An aspartate set between two arginines marks this helical site on a DUF6074 family protein from Agrobacterium. The binder is a nanobody of 115 residues, numbered sequentially along the chain and not by an antibody scheme. Nothing described here has been made or assayed; the structures and binding effects are all computed.

Target sequence: MNSPPSECEIIVFPPSRQIGKARRLAELMIPLQIKEERKRAASYYSRQRDRFDIQMIAAGYSLERRKAELGLFEETLAIEMGRFVVKLAKQKKAEKAKQDERERVQE

Starting nanobody: QVQLQESGGGLVQAGGSLRLSCAVSGISVKDYGFYWYRQAPGKQRELVAIISMDGEIAYADSAKGRFTISRDNTKNTVYLQMDNLKPEDTAVYYCNARFAFDEYWGQGTQVTVSS

Predicted structure:
């Protein structure tokens, strides 16, 4: 019996190893949460989780393994969200310092 | 209030077919991922099929080639078409809707496949 992989299928990498995906998701979600668009932020998360479930089910992962992988991804996502919040705060502080310098010069 | 109501279960002979329906109120099915699970007596609940918010579909190995999940946004209903049923498909079937950390379950519908 031949079961070749589909050429159009996403190659399954365990979600716990996809730090770059967690970072990109954090960068999508945090600005939306700051704007109080929480449903939109939740939609990005839900789509990614569903894609991970689809991939893991297709790869034959057990229910317990899927839960463990998603849990680890969610921990990584929380870390990346915290890092991005700090990054945005540093950018805001730098912009304020530049603005204060300009205002002082114009006096 | 969100409600999921399964229907379409019953007694069927091996080789037969059933279509399960999950009628949904309080949310739009197009905005949620939907799962079908089943639980046979004395066994752990197991996944049967998923349809994602974006319409991507996967099946457990036990369902591949025999079961089809689908969604009708105009009727706000999710379906599980089950063909070539076997006695080992006997279980209570549950539909499950997920969005973010929110999760909704139906009460289940009994499917009994006799030889």
């Amino acid at each position: 019996m031949n079961s070749p992989p589909s050429e159009c299928e996403i190659i399954v990498f365990p979600p716990s190893r996809q730090i770059g995906k967690a970072r990109r998701l954090a960068e999508l979600m945090i600005p939306l949460q700051i704007k109080e668009e929480r449903k939109r932020a939740a939609s990005y998360y839900s789509r990614q989780r569903d894609r991970f479930d689809i991939q893991m089910i297709a790869a034959g992962y057990s229910l317990e393994r899927r839960k463990a992988e998603l849990g680890l991804f969610e921990e990584t996502l929380a870390i990346e969200m915290g890092r991005f919040v700090v990054k945005l705060a540093k950018q805001k502080k730098a912009e304020k310092a530049k603005q204060d310098e300009r205002e002082r010069v114009q006096e | 209030q969100v409600q999921l109501q399964e229907s379409g279960g019953g007694l069927v002979q091996a080789g037969g077919s059933l279509r399960l329906s999950c009628a949904v109120s309080g949310i739009s099915v197009k905005d949620y991922g939907f799962y079908w699970y089943r639980q046979a007596p004395g066994k752990q609940r197991e996944l049967v099929a998923i349809i994602s918010m974006d319409g991507e579909i996967a099946y457990a190995d036990s369902a591949k080639g025999r079961f089809t999940i689908s969604r009708d946004n105009t009727k706000n209903t999710v379906y599980l078409q089950m063909d070539n049923l076997k006695p080992e498909d006997t279980a209570v079937y549950y539909c499950n809707a997920r969005f973010a950390f929110d999760e909704y379950w139906g009460q289940g519908t009994q499917v009994t496949v006799s030889s």

In the starting model, CDR3 lies against target residues Ala42 to Arg49, CDR2 covers the target's Arg47, Asp50, Arg51, Ile54 and Ile57, and Tyr35 of CDR1 hydrogen-bonds to target Asp53. Each round makes several replacements in the working design, the best nanobody so far.

## Round 1

G55L+I57T changes CDR2, where binder Gly55 has no lasting contact and binder Ile57 grazes target Ile54. If these replacements are made, the nanobody is predicted to bind better, and the variant becomes the working design. Leu55 stays off the target, Thr57 still only grazes it, and binder Met53 loses a backbone hydrogen bond to target Asp50. These contacts do not explain the gain.

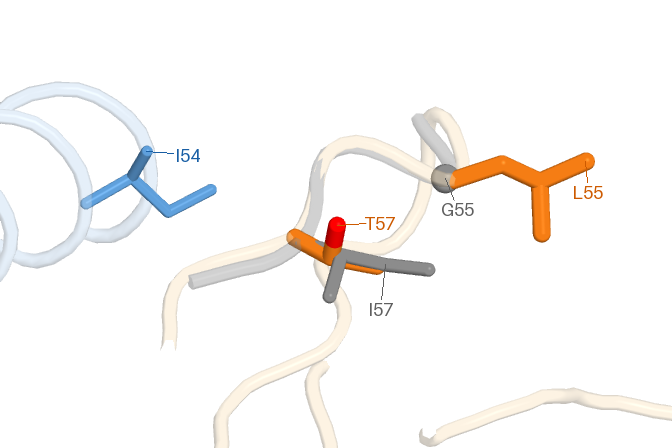
I57T and G55L near target Ile54, with old side chains in gray, new ones in orange and target residues in blue. The close-ups each come from a single predicted structure, whose polar contacts are dashed; only those that persist from model to model count as bonds in the text.

## Round 2

S28L+S52T replaces Ser28, which is clear of the target, and Ser52, which rests against target Asp50. Against the working design, the variant is expected to bind more weakly and is set aside. Thr52 adds contact with target Ile54, but binder Met53 leaves target Arg47 and binder Ala58 leaves target Ile57. CDR2 may sit less well, though neither replacement can be singled out.

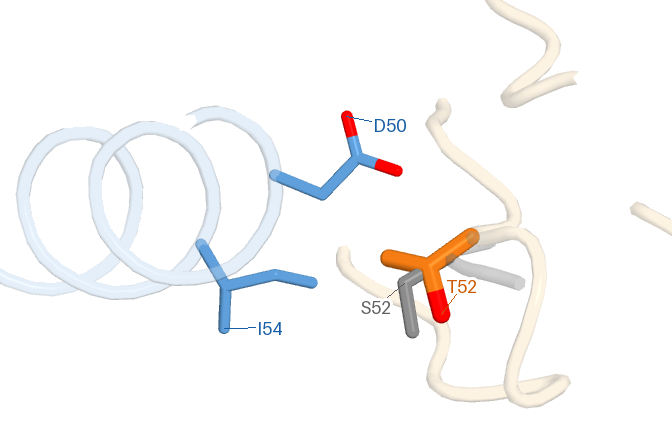
S52T beside target Asp50 and Ile54.

## Round 3

Y35F+D54S alters two polar contacts: binder Tyr35 hydrogen-bonds to target Asp53, and binder Asp54 forms salt bridges with target Arg47 and Arg51. Relative to the working design, the pair greatly weakens the predicted association. No reliable complex emerges. Phenylalanine lacks the hydroxyl and serine the charge, so either loss could be responsible.

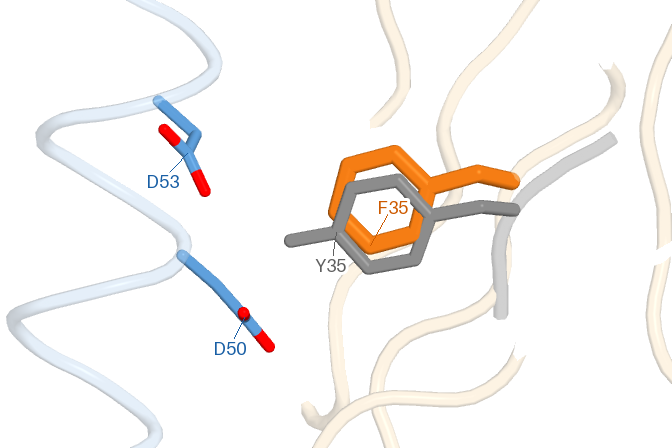
Y35F with target Asp50 and Asp53.

## Round 4

In G33R+M53N+A100Y, binder Gly33 starts out brushing target Asp50, Met53 lies against target Arg47, and the Ala100 backbone hydrogen-bonds to target Ser46 and Arg49. Predicted affinity: much worsened. The model cannot place the variant with confidence. Two small residues near the helix become large ones, so crowding is a plausible cause.

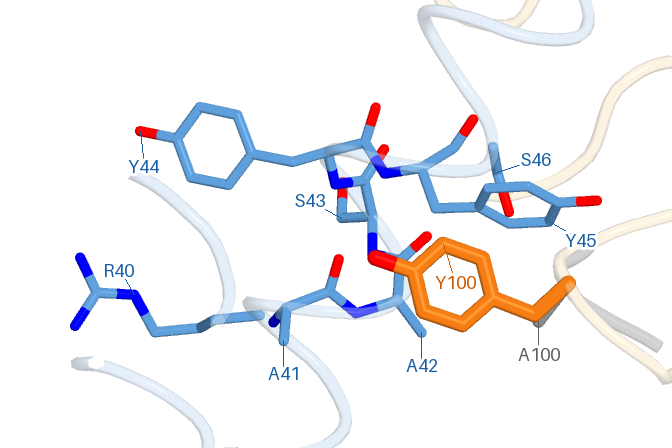
A100Y laid onto the earlier design's pose, with target Arg40 through Ser46.

## Round 5

M53D+D54E+A58M changes binder Met53 and Asp54, both on target Arg47, and binder Ala58, which contacts target Ile54 and Ile57. With these replacements, the nanobody is predicted to bind far worse. Its position on the target becomes uncertain. Extra negative charge near arginines is not enough here; the longer side chains at binder positions 54 and 58 may fit poorly.

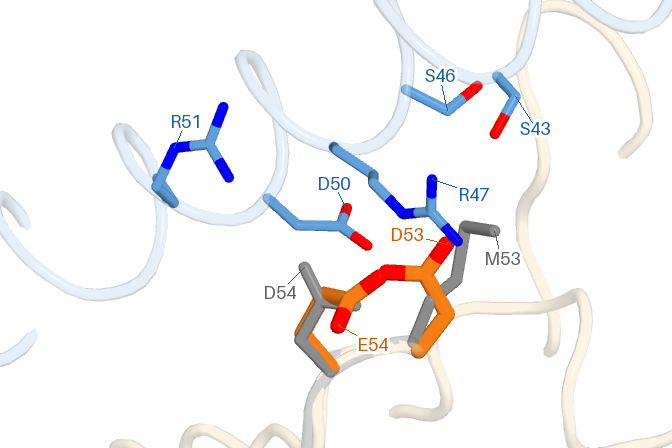
M53D and D54E overlaid on the earlier pose, near target Arg47, Asp50 and Arg51.

## Round 6

S52D+R98V+F101L replaces binder Ser52, against target Asp50, Arg98, close to the like charge of target Arg49, and Phe101, which now has no stable contact. Compared with the working design, the variant is expected to bind much more weakly. No dependable binding mode is found. The set removes one possible repulsion but may create another, between binder Asp52 and target Asp50.

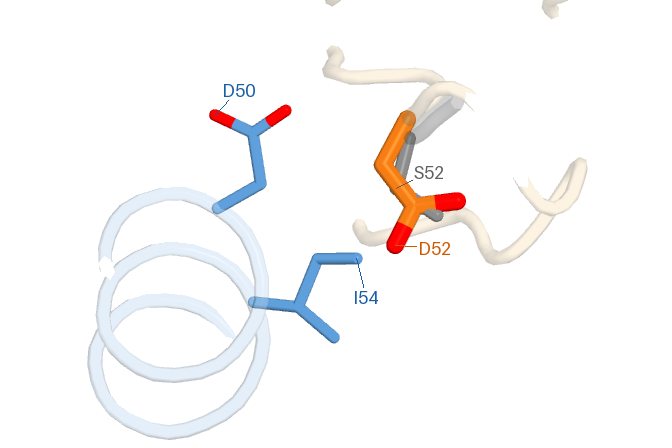
S52D next to target Asp50 and Ile54.

## Round 7

I50F+D54W+A100F puts aromatic rings in place of binder Ile50, on target Ile54 and Ile57, Asp54, paired with target Arg47 and Arg51, and Ala100, whose backbone bonds to target Ser46 and Arg49. The set weakens the predicted association relative to the working design.

Phe50 meets target Asp50 and Ile54, Trp54 lies on target Ser46 and Arg47, and Phe100 reaches target Met29, Ala42 and Tyr45. Binder Tyr37 also gains target Leu63 and Arg66. However, the Asp54 salt bridges and the backbone bond to Arg49 disappear, and the added packing apparently fails to compensate.

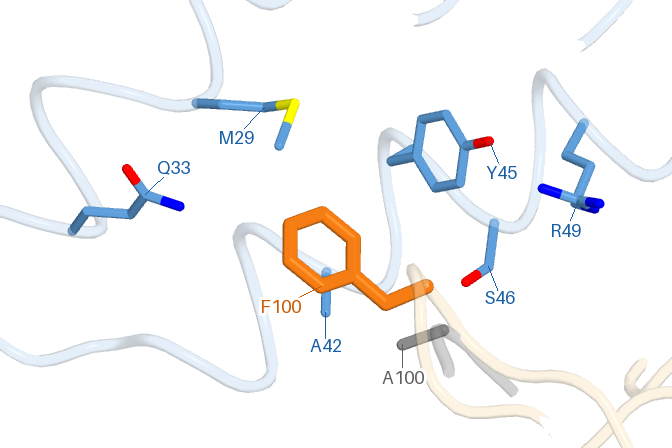
A100F among target Met29, Gln33, Ala42, Tyr45, Ser46 and Arg49.

## Round 8

K30E+A58G+E103Q changes binder Lys30 and Glu103, both away from the interface, and binder Ala58, which contacts target Ile54 and Ile57. Predicted affinity: greatly improved. This variant becomes the working design.

Glu30 and Gln103 form no lasting contacts, and Gly58 only skims the target isoleucines. Elsewhere, binder Tyr35 gains a hydrogen bond and packing with target Asp50, and framework Tyr37 settles against target Leu63. Removing a methyl group may let the nanobody seat more closely, although the glycine is not tested alone.

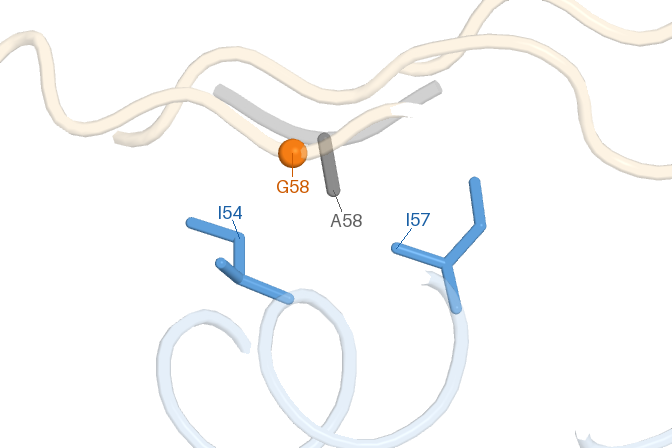
A58G facing target Ile54 and Ile57.

## Round 9

S52Y+R98D+F99Q replaces binder Ser52, now lightly touching target Asp50 and Ile54, Arg98, near target Arg49, and Phe99, which spans target Lys39, Ala42, Ser43 and Ser46. If these replacements are made, predicted binding is far worse. The model yields no trustworthy complex. Any benefit from an acid near Arg49 may be outweighed by losing the Phe99 ring or adding bulk at binder position 52.

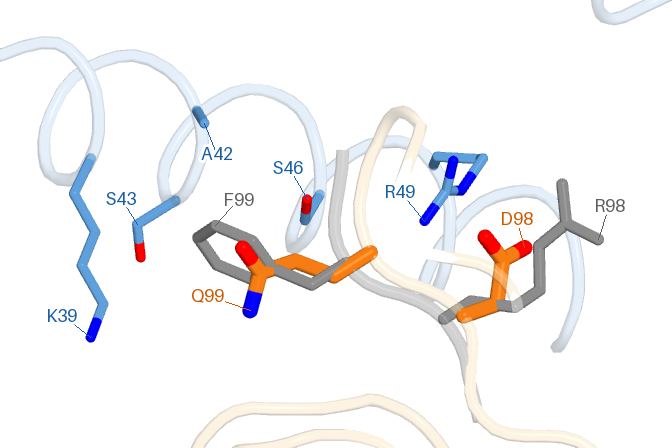
F99Q and R98D superimposed on the earlier pose, with target Lys39, Ala42, Ser43, Ser46 and Arg49.

## Round 10

G33F+D54Y+R98W changes binder Gly33, just touching target Asp50, Asp54, salt-bridged to target Arg47, and Arg98, beside target Arg49. Against the working design, the variant is expected to bind far more weakly. Its placement is unresolved. The salt bridge can no longer form, and the new rings may not fit against the helix.

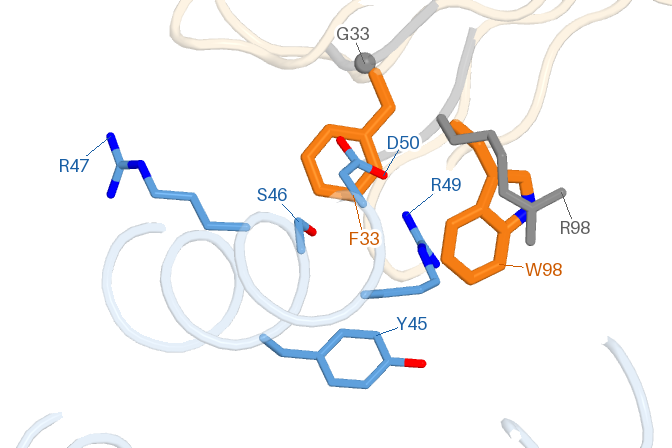
R98W and G33F laid onto the earlier pose, near target Tyr45, Ser46, Arg47, Arg49 and Asp50.

## Round 11

E56F+G58F replaces binder Glu56, now salt-bridged to target Arg51, and Gly58, which skims target Ile54 and Ile57. Relative to the working design, the pair sharply weakens the modelled association. No convincing pose remains. A charge pair is removed, and, as with methionine in round 5, a large side chain at binder position 58 may hold the nanobody off the isoleucines.

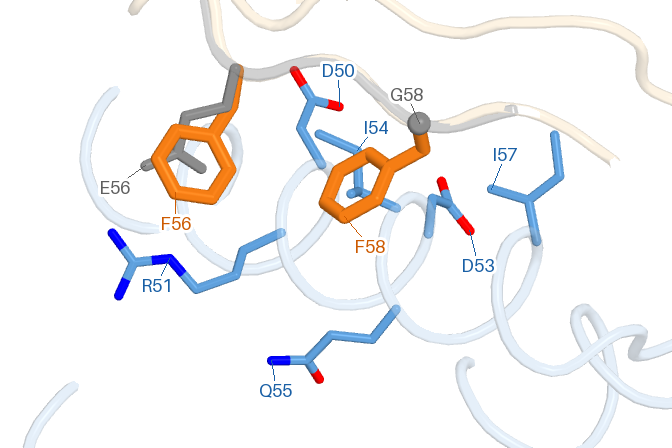
G58F and E56F overlaid on the earlier pose, near target Arg51, Ile54 and Ile57.

## Round 12

S28A+F34T+S52T changes binder Ser28 and Phe34, neither in steady contact, and Ser52, at the edge of target Asp50 and Ile54. Predicted affinity: roughly maintained, so the working design stands. Thr52 rests on target Asp50, while Ala28 and Thr34 stay off the target. Threonine seems tolerable here, so the loss in round 2 may reflect its accompanying replacement or the earlier background.

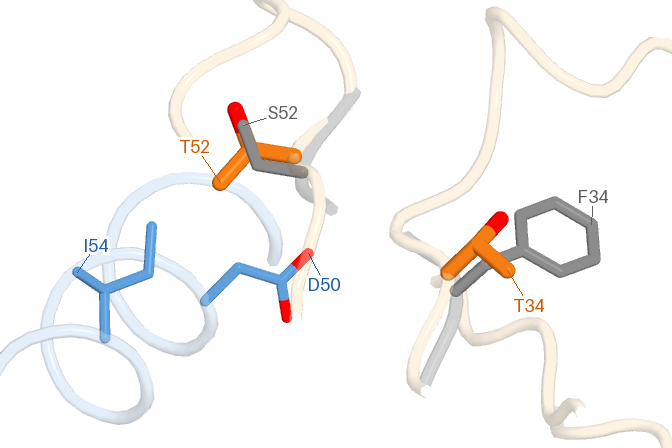
S52T and F34T, shown with target Asp50 and Ile54.

## Round 13

D54E+Y59P+F99L replaces binder Asp54, paired with target Arg47, Tyr59, grazing target Ile57 and Ala58, and Phe99, on the target helix from Lys39 to Ser46. With this set, the nanobody is predicted to bind much worse. It cannot be positioned reliably. Glutamate and leucine preserve charge and hydrophobicity but not shape, and proline may distort the binder strand.

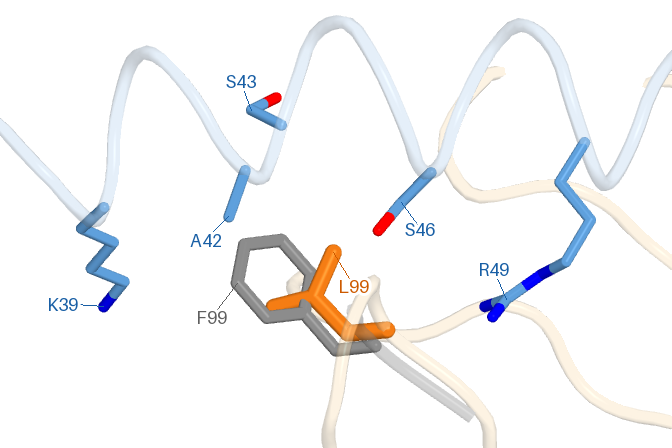
F99L superimposed on the earlier pose, with target Lys39, Ala42, Ser43, Ser46 and Arg49.

## Round 14

D54S+Y59L+A100I again changes binder Asp54, on target Arg47, and Tyr59, near target Ile57 and Ala58, along with Ala100, backbone-bonded to target Ser46 and Arg49. Compared with the working design, the variant is expected to bind far more weakly.

Ile100 keeps those backbone bonds and adds target Ala42, but binder Phe99 loses target Lys39. Leu59 grazes target Ile57, and Ser54 only brushes target Arg47 and Arg51. The missing salt bridge is a likely contributor.

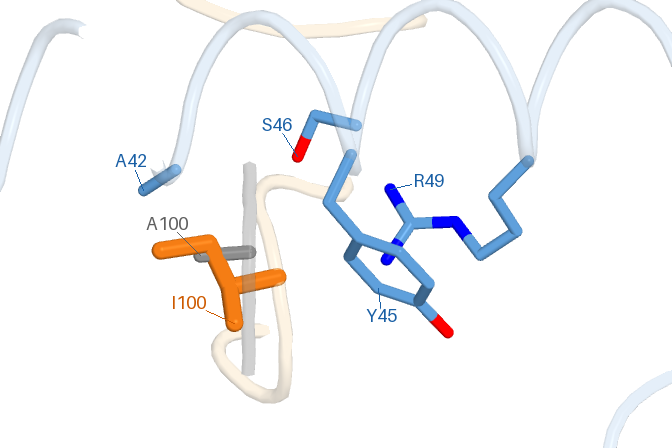
A100I beside target Ala42, Tyr45, Ser46 and Arg49.

## Round 15

E30R+D102L replaces two binder acids that have no lasting contact with the target. The pair leaves the predicted association essentially unaltered, and the working design is retained. Neither new residue engages the target. This suggests that the charge at binder position 30 matters little and is unlikely to explain round 8.

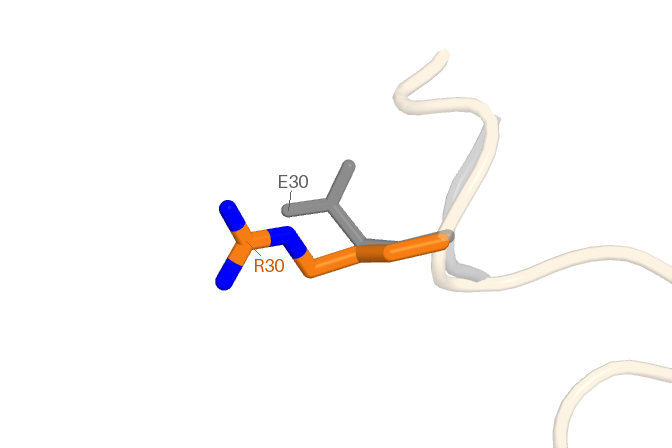
E30R, with no target residue close enough to be drawn.

## Round 16

M53N+T57W+F99Y changes binder Met53, against target Arg47, Thr57, grazing target Ile54, and Phe99, across target Lys39, Ala42, Ser43 and Ser46. Predicted affinity: worsened.

Tyr99 keeps most of the ring packing and hydrogen-bonds to the target backbone at Lys39 and Ser43. Trp57 still only grazes target Ile54, and Asn53 makes slight contact with target Arg47 and Asp50. Losing the methionine's packing may cost more than the new bonds return.

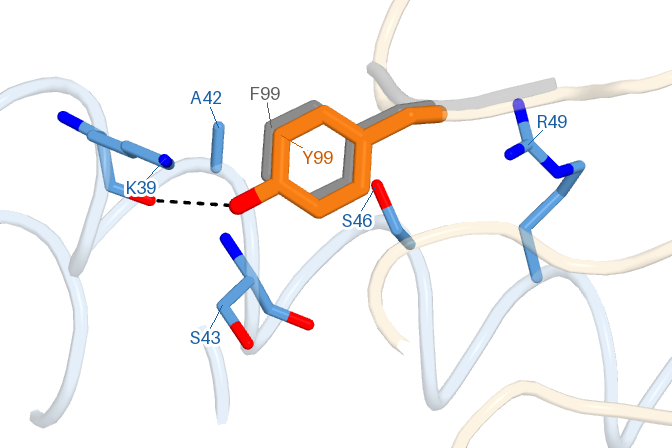
F99Y with target Lys39, Ala42, Ser43, Ser46 and Arg49.

## Round 17

I50T+T57I+F99L replaces binder Ile50, which lies on target Asp53, Ile54 and Ile57, Thr57, at the edge of target Ile54, and Phe99, on the target helix around Ala42. If these replacements are made, predicted binding is far worse. No credible arrangement is obtained. Smaller side chains at binder positions 50 and 99 probably thin the packing at separate points along the helix.

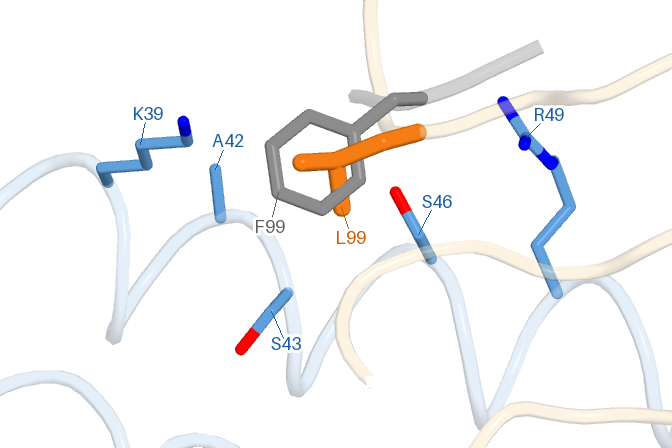
F99L shown with target Lys39, Ala42, Ser43, Ser46 and Arg49.

## The final design and what the target favors

The best design comes from round 8 and carries K30E+G55L+I57T+A58G+E103Q. It is predicted to bind far better than the starting nanobody, with a confidently modelled interface.

Final nanobody: QVQLQESGGGLVQAGGSLRLSCAVSGISVEDYGFYWYRQAPGKQRELVAIISMDLETGYADSAKGRFTISRDNTKNTVYLQMDNLKPEDTAVYYCNARFAFDQYWGQGTQVTVSS

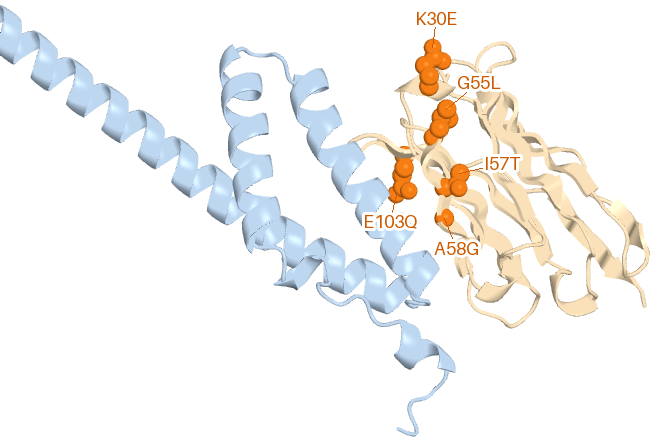
The final complex, with the target in pale blue, the binder in pale orange and side chains that differ from the start as orange spheres.

Because replacements always come in groups, the preferences at single positions are inferences. The predictions favor acids at binder positions 54 and 56, facing target Arg47 and Arg51, with Met53 also lying against Arg47. Every variant that replaces binder Asp54 fares worse, even with glutamate. The target's own acids, Asp50 and Asp53, are well served by the hydroxyl and ring of binder Tyr35.

The predictions also favor hydrophobic cover for target Ile54 and Ile57, supplied by binder Ile50 with framework Leu47 and Ala60, while binder Tyr37 covers target Leu63. In CDR3, they favor phenylalanine at position 99, across target Lys39 to Ser46, and alanine at position 100, whose backbone bonds to target Ser46 and Arg49.

Binder positions 33, 52 and 58 appear best kept small. The changes to avoid are bulk at those positions, an acid facing target Asp50, and trading salt bridges for aromatic packing. Binder Arg98 remains near target Arg49 despite their like charges, and no variant that replaces it is predicted to bind better.